# Substitutions in a minibinder against a DUF3211 domain-containing protein

An arginine stands out at the binding site of this target, a DUF3211 domain-containing protein from Sulfolobaceae. It offers a positive charge on a helix that goes on to present valine, isoleucine and leucine to a 68-residue helical minibinder. All structures here are predicted, and every outcome is computed from their interfaces rather than measured.

Target sequence: MMVEEELLKPGEAQLKEMQPYIFDLIDQLNSILVQNEDLLTQNGLARRISVTLSIMTLHRYNPDIFMKEVWDDVLQILEELKKIPQVANQLNDLLADIEKLNELKKQSGI

Starting binder: SLSAVDARWMKKFVRFLRRNRSKFGSFPFAFQPLLYRILALADASGGEPTDELVAVLERFFRLRRRAN

That arginine, target R47, forms salt bridges with D6 in the binder's first helix and E58 in its third. Binder W9, F13, F16 and F61 cover the stretch around target V51, S54 and I55, while F27, in the loop after the binder's first helix, lies against target T57 and L58. Each step makes one or two substitutions in the template, meaning the best design so far.

## Step 1: D6→W and W9→Y

With D6→W and W9→Y, predicted affinity falls sharply. In the template, D6 pairs with target R47 and W9 rests against target R48 and V51; the variant cannot be placed reliably. Losing the negative charge or shrinking the aromatic ring could each hurt, and this step cannot separate them.

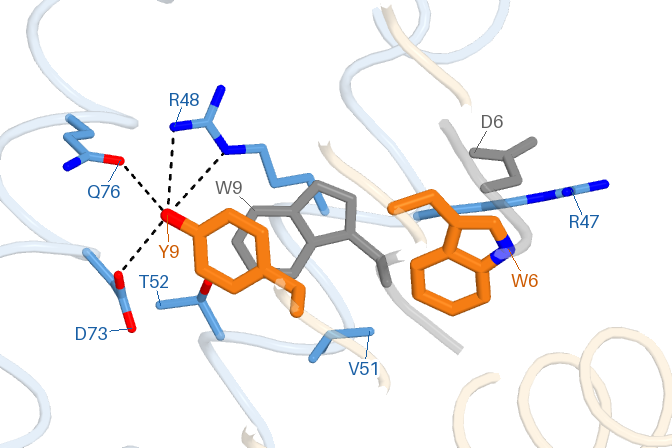
D6→W and W9→Y near target R47, R48, V51 and D73, with old side chains in gray, new ones in orange and target residues in blue. Here and below, any dashes link polar atoms that lie close in one sampled model; the text goes by what most predictions agree on, which may be fewer bonds.

## Step 2: F27→H

F27→H ranks far worse. The loop phenylalanine leans on target T57 and L58, and with histidine no dependable binding geometry emerges. A smaller, more polar ring may be a poor match for the methyl groups of those residues.

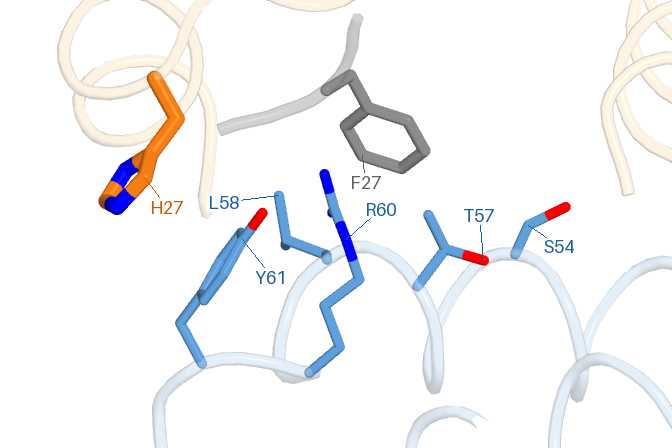
F27→H, laid onto the template's pose, near target T57, L58, R60 and Y61.

## Step 3: F13→Y and N20→A

Predicted affinity is much lower with F13→Y and N20→A. In the template's first helix, F13 sits among target V51, S54 and I55, and N20 touches target L58. The variant's placement is uncertain. Tyrosine may force a hydroxyl into a largely nonpolar patch, though shortening residue 20 could also contribute.

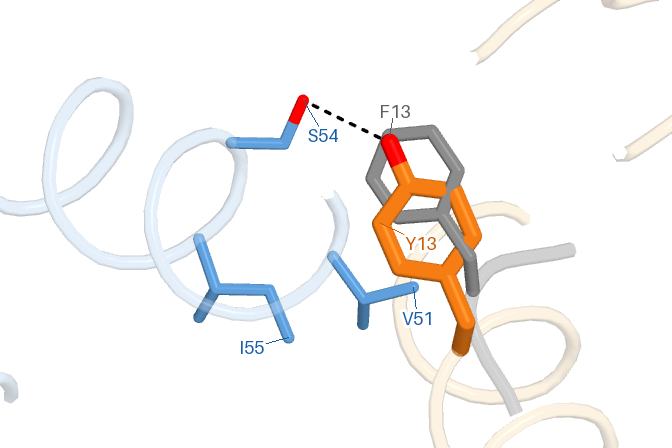
F13→Y beside target V51, S54 and I55.

## Step 4: D6→Y and F61→H

The pair D6→Y and F61→H ranks far worse. It removes a charged partner of target R47 and makes the third-helix ring that covers target S50 and V51 more polar. No trustworthy complex is predicted, and either substitution could be responsible.

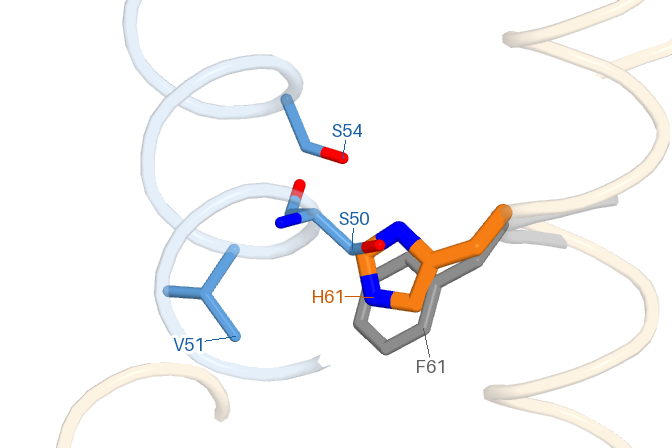
F61→H, overlaid on the template's pose, with target S50, V51 and S54.

## Step 5: D6→L

With D6→L alone, predicted affinity falls steeply. Leucine is close to aspartate in size but cannot form a salt bridge with target R47, and the binder no longer has a well-defined position. Charge probably matters here, which also fits the variants carrying tryptophan or tyrosine at this position.

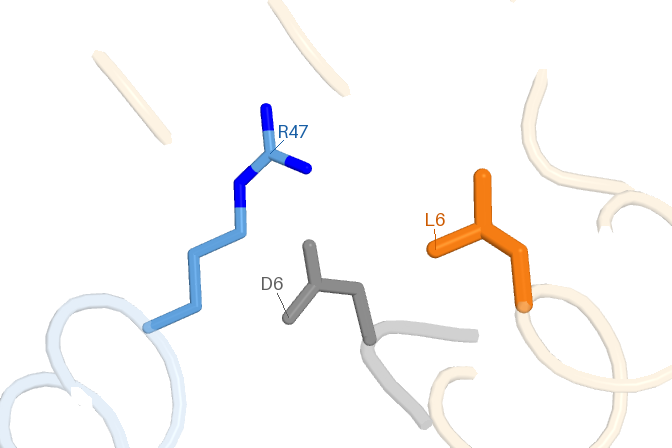
D6→L, laid onto the template's pose, beside target R47.

## Step 6: F13→V and F27→W

F13→V with F27→W ranks far worse, and the prediction settles on no clear arrangement. Valine may be too short to cover target V51, S54 and I55 as F13 does, while tryptophan may crowd the loop against target T57 and L58. Neither explanation is isolated.

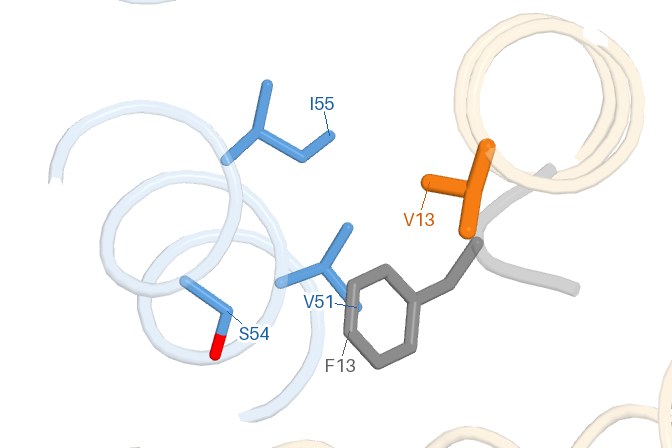
F13→V with target V51, S54 and I55.

## Step 7: F61→S

After F61→S, predicted affinity is much lower. The ring lying over target S50 and V51 gives way to a small polar group, and the complex becomes uncertain. Together with the histidine variant, this suggests that position 61 needs a sizeable hydrophobic side chain.

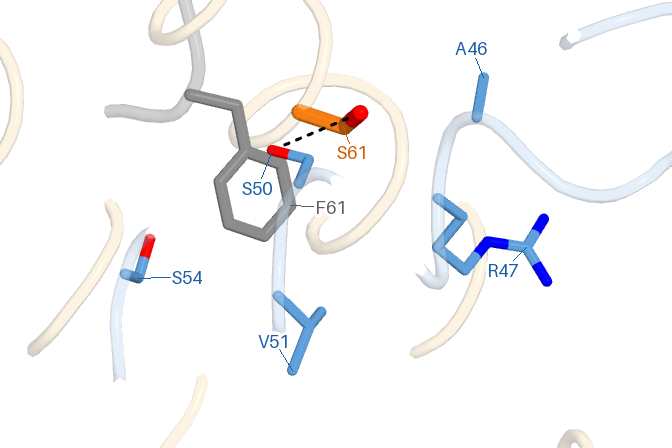
F61→S near target R47, S50, V51 and S54.

## Step 8: N20→H and F27→D

The variant carrying N20→H and F27→D ranks far worse. Both original residues touch target L58, and F27 also meets target T57; their replacements cannot be located with confidence. A carboxylate beside leucine could be costly to strip of water, but the histidine may share the blame.

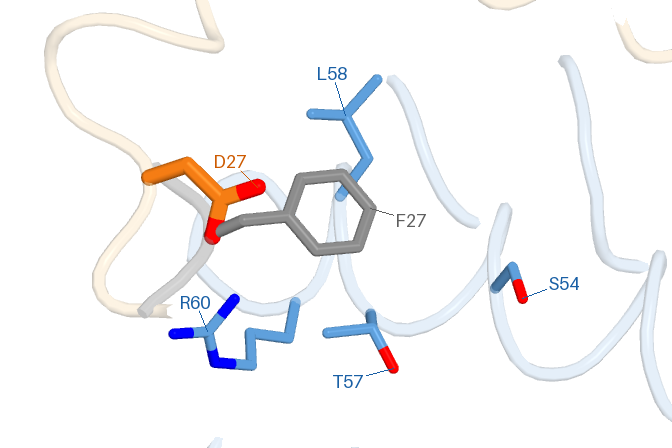
F27→D, overlaid on the template's pose, near target S54, T57, L58 and R60.

## Step 9: F27→Q

Predicted affinity rises with F27→Q, and this variant becomes the template. Glutamine keeps the contact with target L58 and gives up T57. Elsewhere, binder W9 gains contact with target D73, and binder R64 moves a hydrogen bond from target T57 to S54. Binder S26 loses its backbone hydrogen bond to target R60, and binder F60 leaves target S54.

Polarity alone cannot explain the gain, given the result with histidine. A flexible, uncharged chain may fit this loop better than a ring or a short acid.

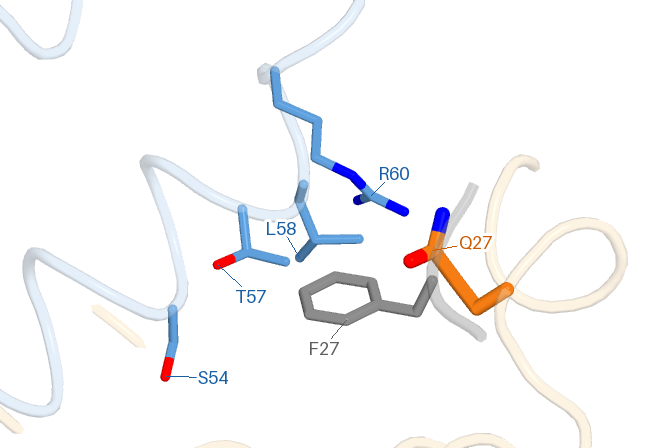
F27→Q beside target S54, T57, L58 and R60.

## Step 10: R19→K

R19→K ranks far worse than the new template. Either side chain, projecting from the first helix, only grazes target E69, so the local contacts do not explain the drop. Farther away, binder R64 loses its hydrogen bond to target N30 and its contact with L53, while settling against T57. Even a substitution that conserves charge can come with distant shifts in a model.

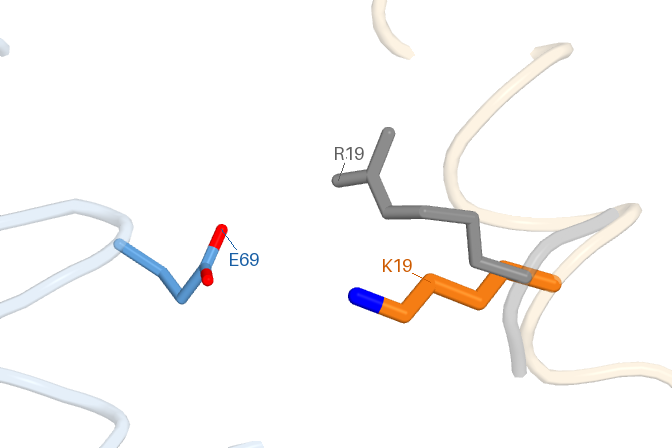
R19→K near target E69.

## Step 11: L2→F and E58→I

With L2→F and E58→I, predicted affinity falls a long way. In the template, L2 near the binder's amino terminus touches target R47, and E58 makes a salt bridge to it. The variant yields no reliable docking. Loss of the acid is a plausible cause, echoing D6→L, although the bulkier residue 2 cannot be ruled out.

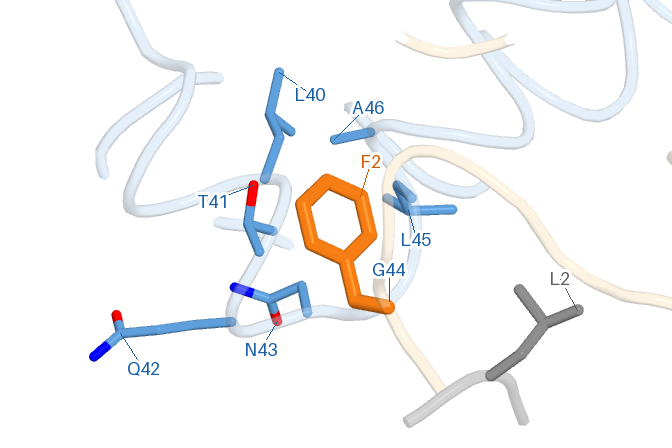
L2→F, laid onto the template's pose, near target residues L40 through A46.

## Step 12: S26→K

Predicted affinity is far lower with S26→K. At this position, at the end of the first helix, neither the template's serine nor the lysine makes lasting contact with the target. The contacts leave this result unexplained.

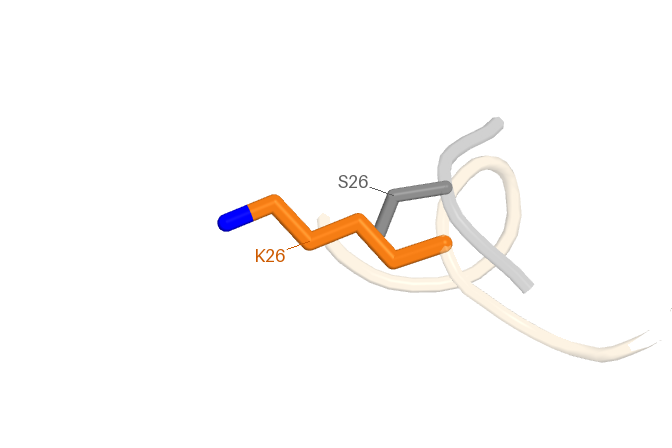
S26→K, with no target residue close enough to be drawn.

## Step 13: Q27→L and F29→P

Q27→L with F29→P ranks far better, and both are carried forward in the template. Leucine keeps the contact with target L58 and also reaches I65, in a target loop. Binder F16 and N20 now meet I65 too, and binder K23 lies against target D64. In exchange, F16 leaves target L58 and H59, and binder L2 leaves target R47.

Like glutamine, leucine is uncharged and has no ring, but its nonpolar tip should better suit L58 and I65. Residue 29, in the binder's second helix, has no persistent target contact before or after, though proline could shape the adjoining loop by restricting the backbone. The credit belongs to the pair.

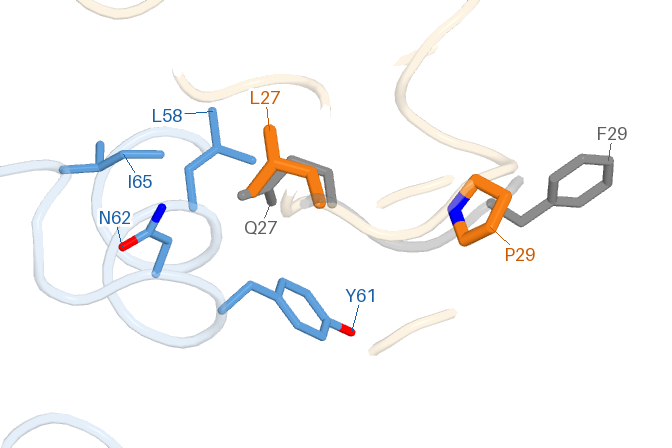
Q27→L and F29→P with target L58, Y61, N62 and I65.

## Step 14: F16→H and P29→E

Predicted affinity is about unchanged with F16→H and P29→E, so the template stays. Binder F16 touches target I55 and I65, whereas histidine keeps I55 and lies against target H59, forming a hydrogen bond with it. Residue 29 still makes no regular contact.

Binder N20 shifts from target I65 to L58, binder K23 trades target D64 and I65 for a hydrogen bond to H59, and binder K12 gains target E69. The new interactions may offset the lost ones. Proline at 29 appears dispensable, at least alongside H16.

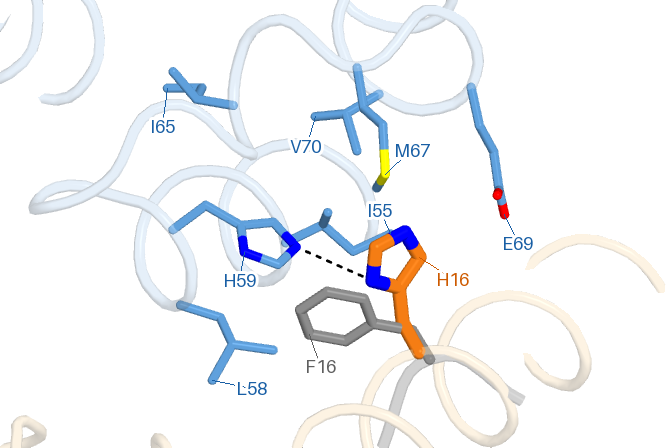
F16→H among target I55, L58, H59, I65 and E69.

## Step 15: F13→A

F13→A ranks far worse. Only a methyl group remains where the ring covered target V51, S54 and I55, and the model offers no convincing placement. This single substitution points to F13 as an anchor. The tyrosine and valine variants, though each has a second change, fit a preference for a large, wholly nonpolar side chain.

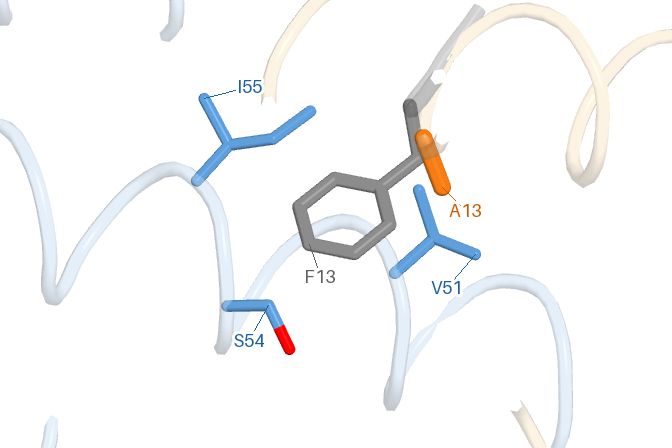
F13→A beside target V51, S54 and I55.

## Step 16: P28→I

With P28→I, predicted affinity falls. The loop proline rests against target Y61, a contact that isoleucine does not maintain. Binder F16 and N20 leave target I65 and binder K23 leaves target D64, while F16 returns to target L58 and H59 and binder R65 gains a hydrogen bond to target S50. Proline often stacks well on aromatic rings and also stiffens loops, so its shape may matter more here than hydrophobic bulk.

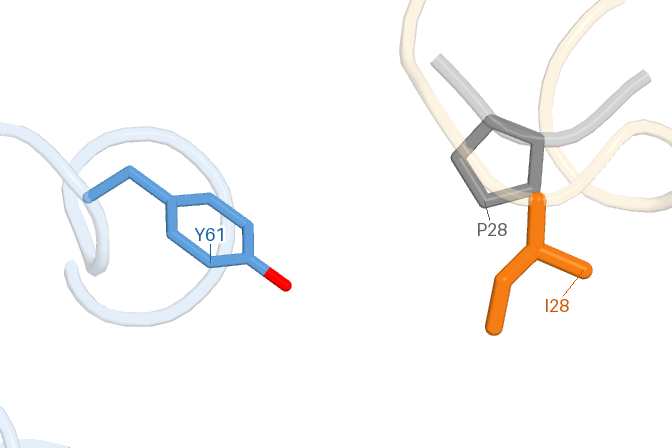
P28→I near target Y61.

## Step 17: F31→S

Predicted affinity is much lower after F31→S. From the binder's second helix, phenylalanine reaches target L58 and Y61, while serine holds on to neither. Binder F16 and N20 again lose target I65, and binder K23 loses target D64, although binder R64 and R65 gain hydrogen bonds to target T57 and S50, respectively.

Similar losses at D64 and I65 accompany an unchanged ranking in step 14, albeit with different gains. The missing hydrophobic cover over L58 and Y61 is therefore the likelier cause.

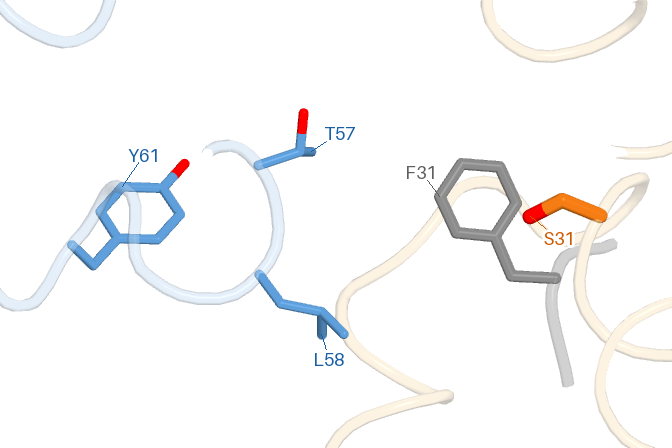
F31→S with target T57, L58 and Y61.

## Step 18: N20→K and E58→Q

N20→K with E58→Q ranks far worse. In the template, N20 touches target I65 and E58 pairs with target R47; how the variant would sit is unclear. Glutamine keeps roughly the shape of glutamate without its charge, while lysine adds length and charge beside a nonpolar residue. Either could account for the result.

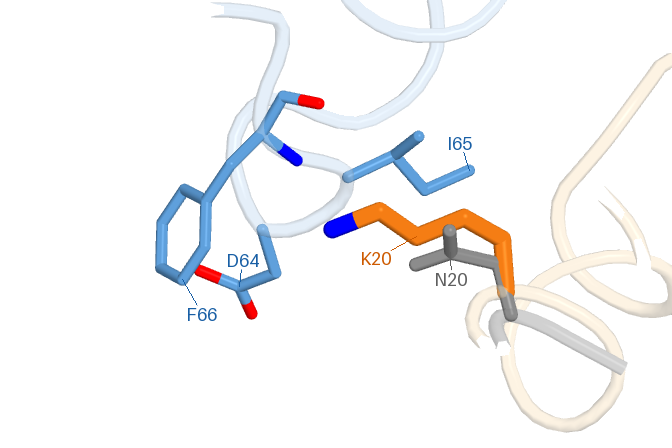
N20→K, overlaid on the template's pose, near target D64, I65 and F66.

## The resulting design

The best design overall is the template from step 13. It differs from the start by F27→L, reached by way of glutamine, and F29→P. Its predicted affinity is far higher than that of the starting binder, and its interface is modelled with confidence.

Final binder: SLSAVDARWMKKFVRFLRRNRSKFGSLPPAFQPLLYRILALADASGGEPTDELVAVLERFFRLRRRAN

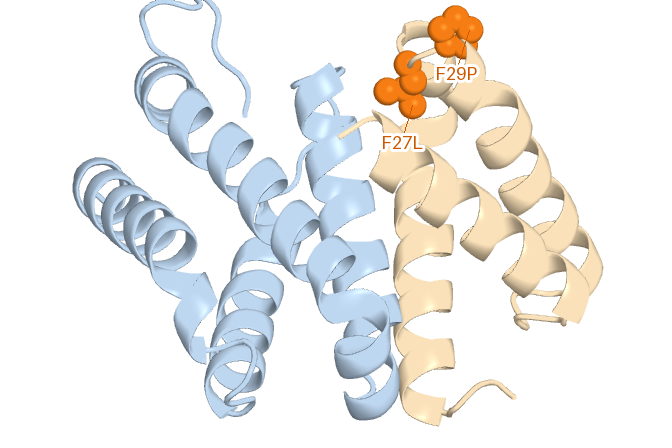
The whole final complex, with the target in pale blue, the binder in pale orange and the side chains that differ from the start, L27 and P29, as orange spheres.

## What this target wants from a binder

The predictions favor acidic side chains facing target R47. The evidence is direct for binder D6 and only suggestive for E58, which is never changed alone. They also favor large nonpolar rings at binder positions 13 and 61, over the target helix around V51, and at 31, against target L58 and Y61.

In the binder's loop, the preferred combination is proline at 28, against target Y61, and an uncharged, nonaromatic side chain at 27. Leucine there, spanning target L58 and I65, ranks best, though it arrives together with P29. Positions 16 and 29 show some latitude, accepting histidine and glutamate as a pair. Binder R19 and S26 are worth keeping: in the final model they form a salt bridge with target E69 and a hydrogen bond with target N62, respectively. Binder W9, K12, N20, R64 and R65 also line the interface, but their individual contributions are untested.

The predictions argue against removing the acids near R47, making the phenylalanines at 13, 31 and 61 small or polar, putting histidine at 27 or isoleucine at 28, and placing lysine at 19 or 26.